# A minibinder against a mycobacterial nucleoside deaminase

This site on a nucleoside deaminase from Mycobacterium sp. mixes nonpolar side chains with arginines. The chemical problem is to cover a greasy surface while accommodating the positive charges beside it.

Target sequence: MVLSEVDLQHLRRCVELARSALDYGHGPFGALLVGANGETLYEDHNRVTEDDQTLHAEIGVIRWAIANMAPVQRIRATVYTSCEPCPMCAGAHAWAGLGRIVYATSCAQLTCWLTEWQVPTPVAMLPVTTVAPRAVVDGPAHEFEEKLKSLYEARYRR

Starting binder, 89 residues: VTPLQRERRRALRELFREIHERGLLAAEDAMTEELVEQLEEELPGDPDDHEALADVLDAISRYIHVQAASPEAEAEARGLLARFAEAVQ

Co-folded model of the target and the binder:
Amino acid sequence: MVLSEVDLQHLRRCVELARSALDYGHGPFGALLVGANGETLYEDHNRVTEDDQTLHAEIGVIRWAIANMAPVQRIRATVYTSCEPCPMCAGAHAWAGLGRIVYATSCAQLTCWLTEWQVPTPVAMLPVTTVAPRAVVDGPAHEFEEKLKSLYEARYRR
Amino acid sequence: VTPLQRERRRALRELFREIHERGLLAAEDAMTEELVEQLEEELPGDPDDHEALADVLDAISRYIHVQAASPEAEAEARGLLARFAEAVQ
Repeated sequence: MVLSEVDLQHLRRCVELARSALDYGHGPFGALLVGANGETLYEDHNRVTEDDQTLHAEIGVIRWAIANMAPVQRIRATVYTSCEPCPMCAGAHAWAGLGRIVYATSCAQLTCWLTEWQVPTPVAMLPVTTVAPRAVVDGPAHEFEEKLKSLYEARYRR
Repeated sequence: VTPLQRERRRALRELFREIHERGLLAAEDAMTEELVEQLEEELPGDPDDHEALADVLDAISRYIHVQAASPEAEAEARGLLARFAEAVQ
């Protein structure tokens, strides 16, 4: 598990996007799409509404990649995200033929905290590699643990 | 298109034809076909453009890893990739 300084810079931006989502009343999750040359191509954050619970940060990034990038560009791209993709997003990532995933906090970490706060989820929060066995995945990035936990606590803890 | 680029494009098509015939990838044929077309355009005609060739080989390696039908299929496809790499270097 080796995260470069560039990876950490992108993850810091994901945490900023997660905070923005929280400030707007959404779940505190953010994601980036970064191309082969290290350029940020797209940013998104959780936009979950009462009418659409699928508007995860990664879904926005993945759908943008499908609409805007050729397969050779997608395999060279990296998705950075504040939290390890849930099973829905992991499947979407695999079907999109995207390259690398880098995350700050794991599904296991989030599950542990939500369980502590007695917050149920409708989905088994399986590791991304259980859902997409061939995914190239790096994380967690422990330096973001306290910050992201505080954002989740603010949103979810009663 | 230079003669070297044409030779390399032919080799690339032979690689993916063999991968397809052996059923080594889970990806949809249309996505793989589009990938190959794009890589054909990236293959350098300049024998000294080592960086462009390396970028093509790396993209193929990543695609094989992610899209392989199984770990065994990946290993077989990597054997084919290695032969391609020697032929085009």

All structures and effects on binding described here come from computation, not experiment.

Initially, binder helix 2 lies against target P71 and V72, and helix 3 against target I75. Binder E42 and E74 form salt bridges with target R76 and R134, respectively. Every substitution is in the binder, and each mutant is built from and compared with the incumbent, the best design so far.

## The helical face

Were the binder to take on Q38→K/D55→M/V66→A/E74→L, the predicted result would be a large loss of binding. The mutant cannot be placed reliably. The original residues meet target V72, R76, I75 and R134, respectively. Removing acids while adding a lysine may suit this arginine-bearing site poorly, although no substitution is isolated.

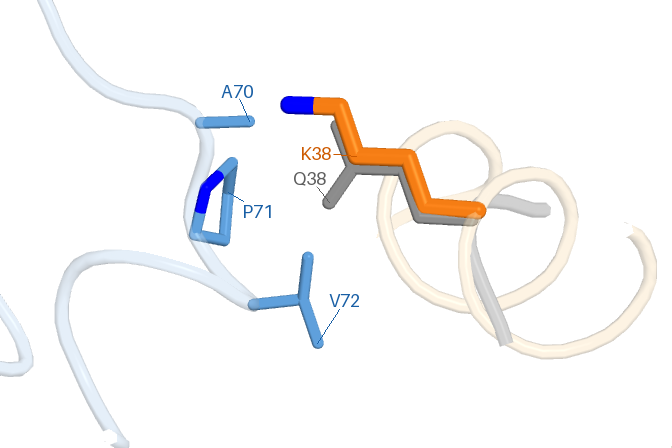
Q38→K near target A70, P71 and V72, with the mutant overlaid on the earlier pose, the old side chain gray, the new one orange and target residues blue. The close-ups each come from a single predicted structure, whose polar contacts are dashed; the description keeps to bonds found in a majority of the models.

Under M31→F/Q38→D/V66→R/A69→P, computed affinity goes down. Binder F31 and D38 retain the contacts with target P71 and V72, while position 69 still has no steady partner. Binder R66 keeps target I75 and adds hydrogen bonds to the backbone of target L98, G99 and R134. Its charge near R134 may offset these gains, but the blame cannot be assigned.

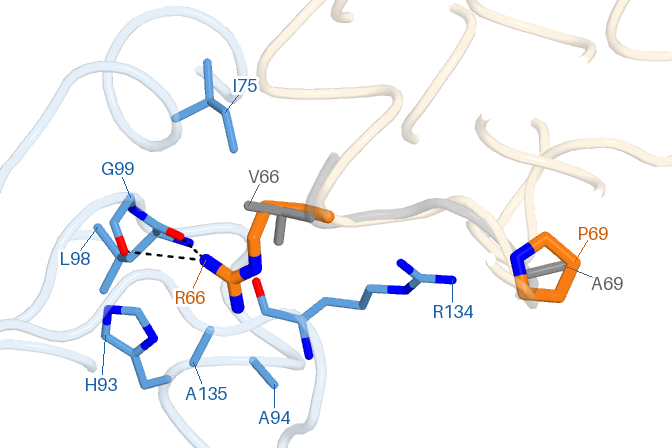
V66→R and A69→P near target I75, L98, G99 and R134.

A59→D pushes predicted binding sharply downward, leaving no dependable model of the complex. Binder A59 only grazes target V72, I75 and R76. An aspartate here probably crowds the nonpolar patch and loses its surrounding water, a cost the nearby arginine apparently cannot repay.

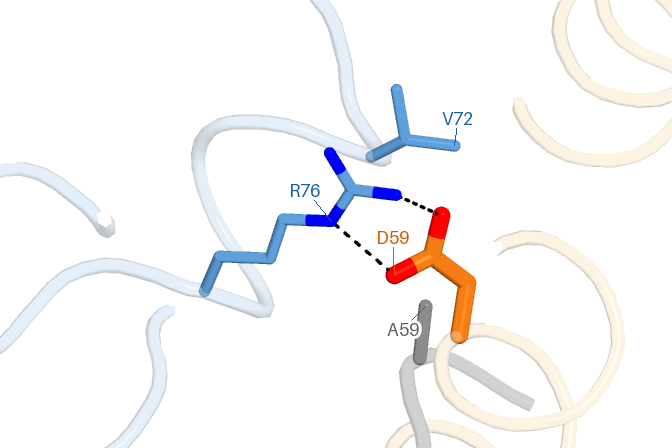
A59→D near target V72 and R76.

The L35→F mutant's engagement with the target likely intensifies. Like the leucine, binder F35 rests against target P71 and V72, although binder L39 loses its contact with V72. The broad ring plausibly covers this nonpolar pair more fully. This mutant becomes the incumbent.

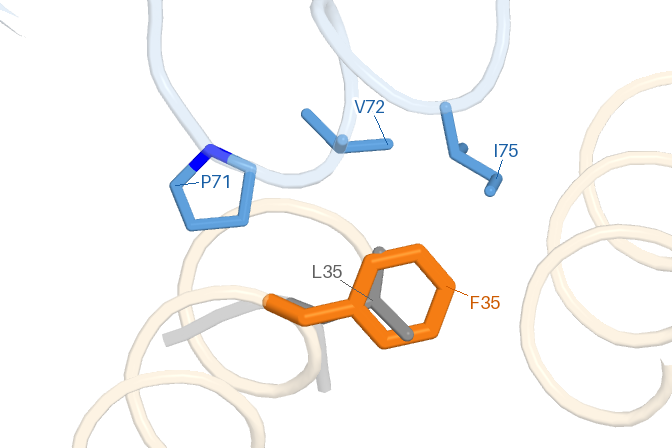
L35→F near target P71, V72 and I75.

Were the binder to adopt Y63→I, a large loss of binding would be expected. Both side chains touch target I75. Binder L39 regains target V72, but binder A68 loses target R134. The shorter, branched isoleucine may seat helix 3 less well than the ring does.

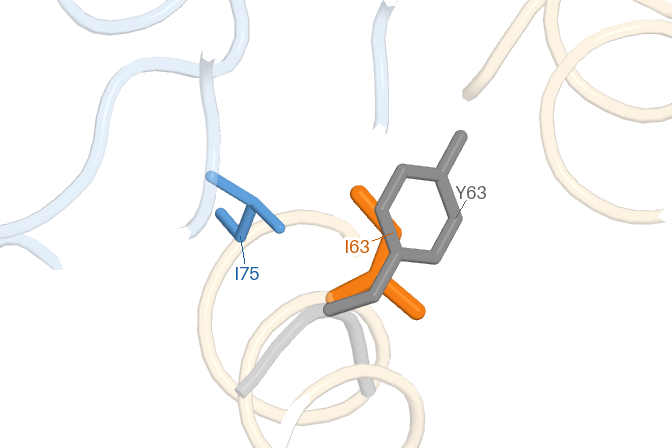
Y63→I beside target I75.

With F35→M, modelled affinity falls. Methionine keeps target P71 and V72 and also reaches I75, while binder L39 and E74 gain close contact with target V72 and R134, respectively. These additions do not explain the decline; a rigid ring may simply fit better than a flexible chain.

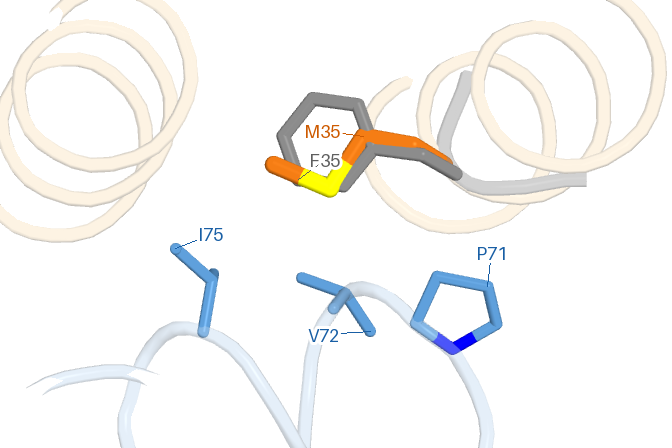
F35→M near target P71, V72 and I75.

## The nonpolar patch and its rim

M31→F/V56→D/R62→L/H65→M drives predicted binding steeply down, and the mutant's position becomes uncertain. In the incumbent, binder M31 meets target P71, V56 skims R76 and R62 lies along I75. Binder H65 exchanges backbone hydrogen bonds with target R134. Methionine cannot reproduce the polar side chain of histidine, one possible cost among several.

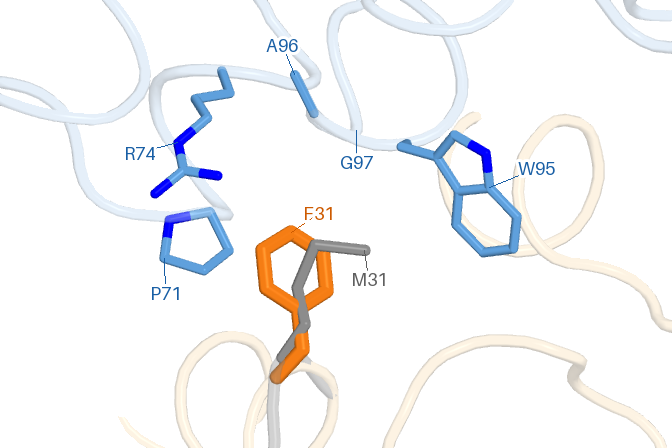
M31→F near target P71, W95, A96 and G97.

The E34→N/F35→L/Q38→L/A68→I mutant's hold on the target likely fades greatly. No trustworthy complex emerges. The replaced helix 2 residues cover target A70, P71 and V72, and binder A68 touches target R134. Reversing the favorable phenylalanine substitution probably contributes, but the starting design binds in the model with leucine there, so the other changes appear to matter too.

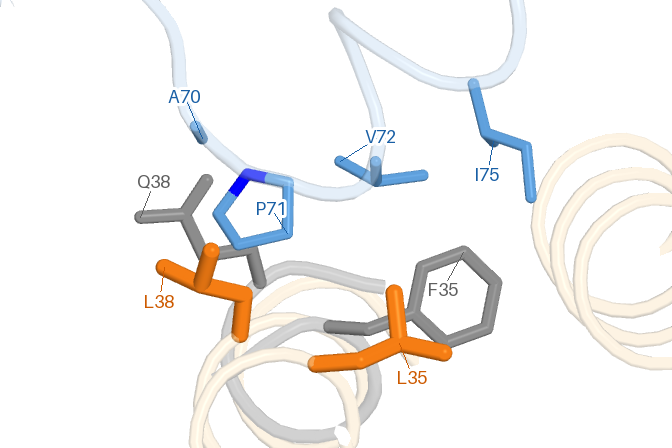
F35→L and Q38→L near target A70, P71, V72 and I75.

Were the binder to acquire P3→D/E28→Y/Q38→D/P71→D, the predicted result would be improved binding. Binder position 71, previously in marginal contact with target R134, now forms a salt bridge with it. Binder D38 keeps target V72 but gives up A70, and positions 3 and 28 make no steady contact before or after. Binder M31 also gains target G97, and L39 recovers target V72.

The new charge pair is an attractive explanation, though it is not tested alone, and Q38→D also occurs in an earlier, less favorable mutant. All four substitutions pass into the new incumbent.

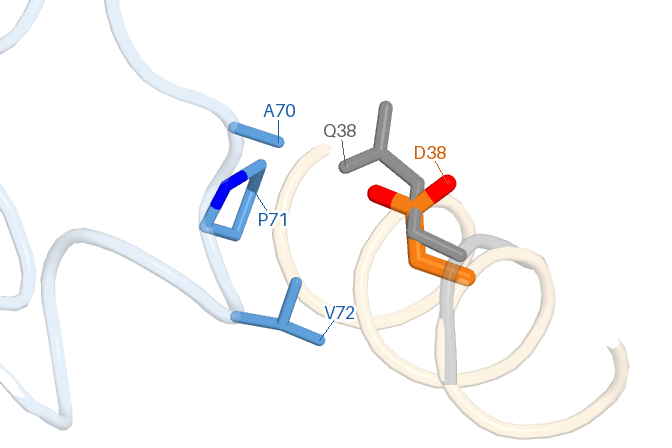
Q38→D near target A70, P71 and V72.

Under F35→W, expected affinity drops sharply, and the binder cannot be positioned with confidence. Tryptophan is probably too bulky for the space that phenylalanine occupies over target P71 and V72. Together with leucine and methionine, it suggests a preference for a particular size and shape.

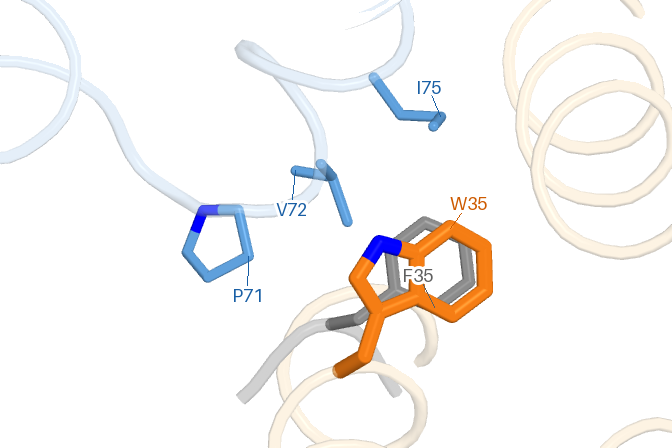
F35→W near target P71, V72 and I75.

## Around the target's arginines

L39→D/Y63→F/A68→V/E74→M sends predicted binding far lower, with no reliable placement. In the incumbent, binder L39 and Y63 cover target V72 and I75, while A68 brushes target R134 and E74 pairs with its charge. Putting an acid beside a valine and removing a salt bridge are both plausible costs, but they cannot be separated.

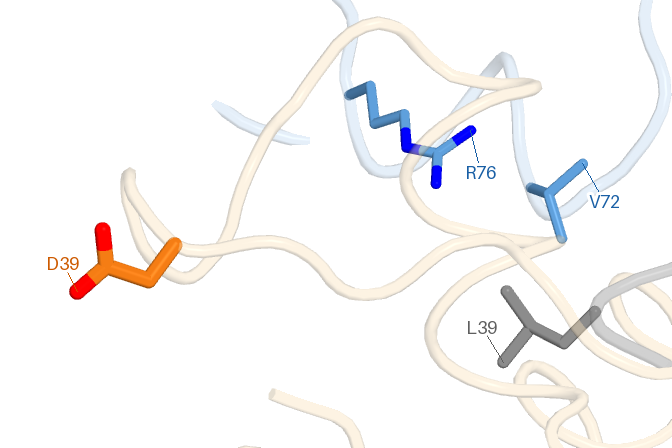
L39→D near target V72 and R76, with the mutant overlaid on the earlier pose.

The D55→F mutant's engagement likely weakens greatly. The ring contacts target V72 and R76, but the hydrogen bond from the binder backbone at position 55 to R76 disappears. So do the salt bridge from binder E42 and the contact of binder L39 with target V72. Target R76 instead pairs with binder D58 and lies close to the like charge of binder R62, suggesting that the ring disrupts its polar surroundings.

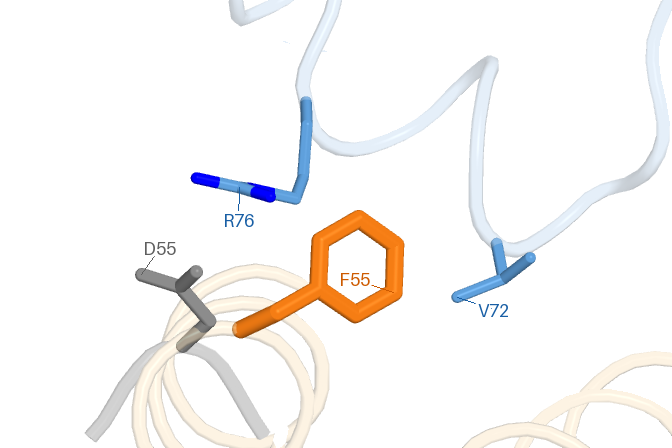
D55→F near target V72 and R76.

Were the binder to carry E34→S/E42→D/R62→L/D71→N, the computed result would be a large loss of binding. Binder S34, D42 and L62 keep their predecessors' partners, target P71, R76 and I75. At binder position 71, the salt bridge to target R134 becomes a hydrogen bond. This fits a role for negative charge there, although the shortened side chains elsewhere could also contribute.

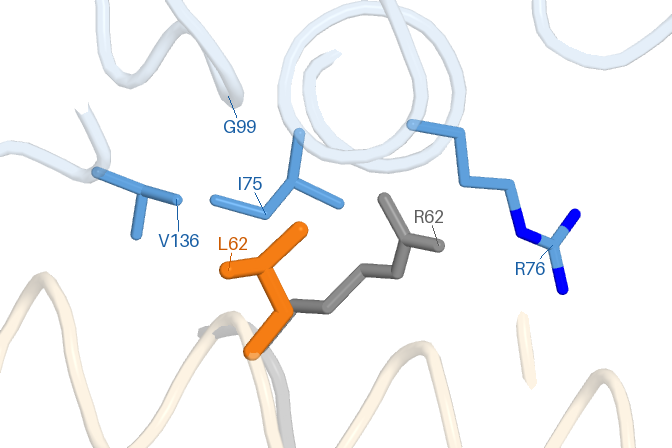
R62→L near target I75, R76, G99 and V136.

## The edges of the contact surface

Under M31→S, predicted affinity goes down steeply. Methionine spans target P71 and G97, whereas serine scarcely reaches P71. Binder Y63 also loses target I75. The small polar side chain probably leaves this edge uncovered and loosens the neighboring fit.

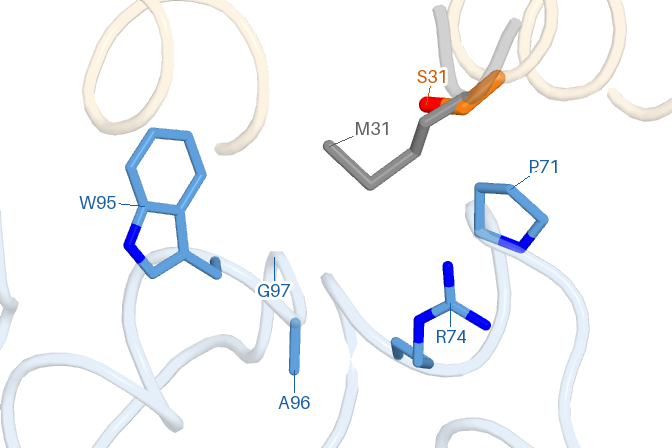
M31→S near target P71, W95, A96 and G97.

M31→R pushes modelled binding downward. Arginine keeps target P71 and donates a hydrogen bond to the backbone of target W95, but the G97 contact is lost, as is that of binder Y63 with target I75. Its length may explain why it costs less than serine, while uncharged methionine appears to fit better than either.

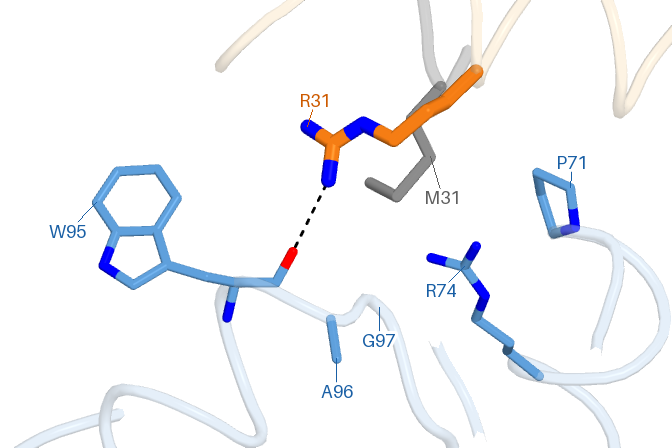
M31→R near target P71, W95, A96 and G97.

The V56→W mutant's grip on the target likely weakens. Both side chains make only glancing contact with target R76, and the backbone of binder D55 loses its hydrogen bond to that arginine. The extra bulk seems to disturb a neighbor without covering useful surface.

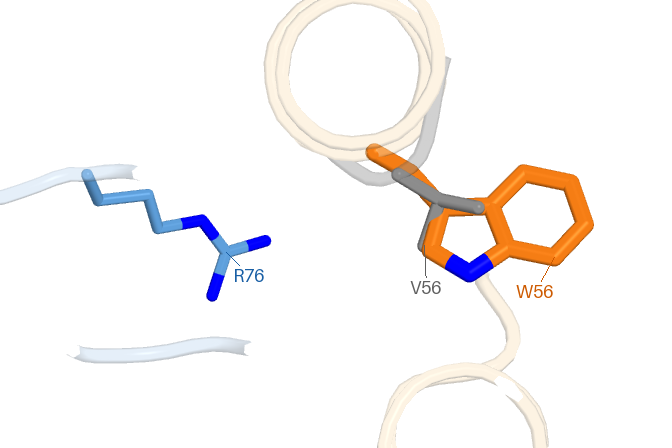
V56→W beside target R76.

Were the binder to take on M31→L/D38→E/V66→Q/G79→A, a loss of binding would be predicted. Binder L31 keeps target P71 but loses G97, E38 adds target A70 to V72, and position 79 remains without a steady partner. Binder Q66 retains target I75, reaches G99 and V136, and hydrogen bonds to the backbone of L98. The shorter reach at position 31 may outweigh these gains, but the cause is unresolved.

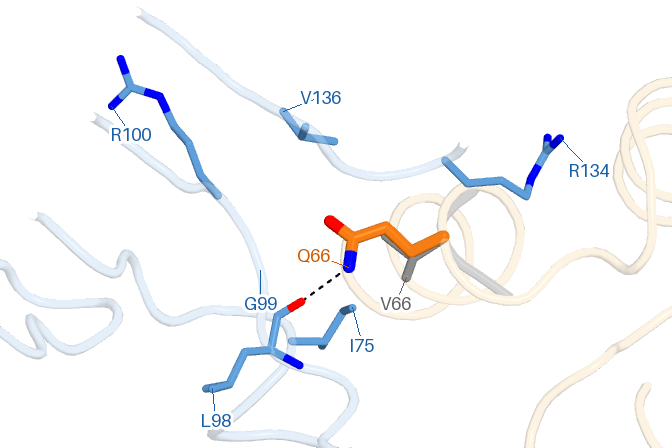
V66→Q near target I75, L98, G99 and V136.

## What the target favors

The best design combines L35→F with P3→D/E28→Y/Q38→D/P71→D. Its interface is modelled with confidence, and its predicted binding is far better than that of the starting design.

Final binder: VTDLQRERRRALRELFREIHERGLLAAYDAMTEEFVEDLEEELPGDPDDHEALADVLDAISRYIHVQAASDEAEAEARGLLARFAEAVQ

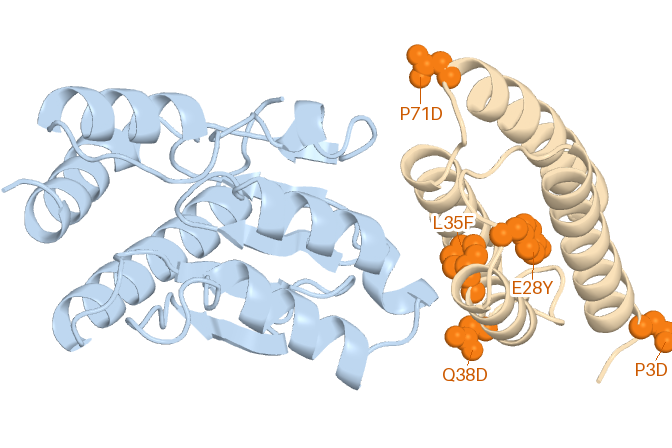
The final complex, with the target pale blue, the binder pale orange and side chains that differ from the start as orange spheres.

The predictions favor closely fitted nonpolar cover for target P71, V72 and I75. On the binder, this means phenylalanine at 35, methionine at 31, tyrosine rather than isoleucine at 63, and alanine rather than aspartate at 59. Binder E34, D38, L39, R62 and V66 complete the cover, though their individual roles are untested.

Around that patch, the predictions favor polar partners for the arginines. Target R76 is met by binder E42 and the backbone of D55, and target R134 by binder H65, D71 and E74. Support for these acids and the histidine comes mostly from combined substitutions.

The changes to avoid, on these predictions, are tryptophan at binder position 35, bulky rings at 55 or 56, an acid at 59, and serine or arginine at 31. Added contacts are not sufficient in themselves, since several mutants gain them and are still expected to bind less well.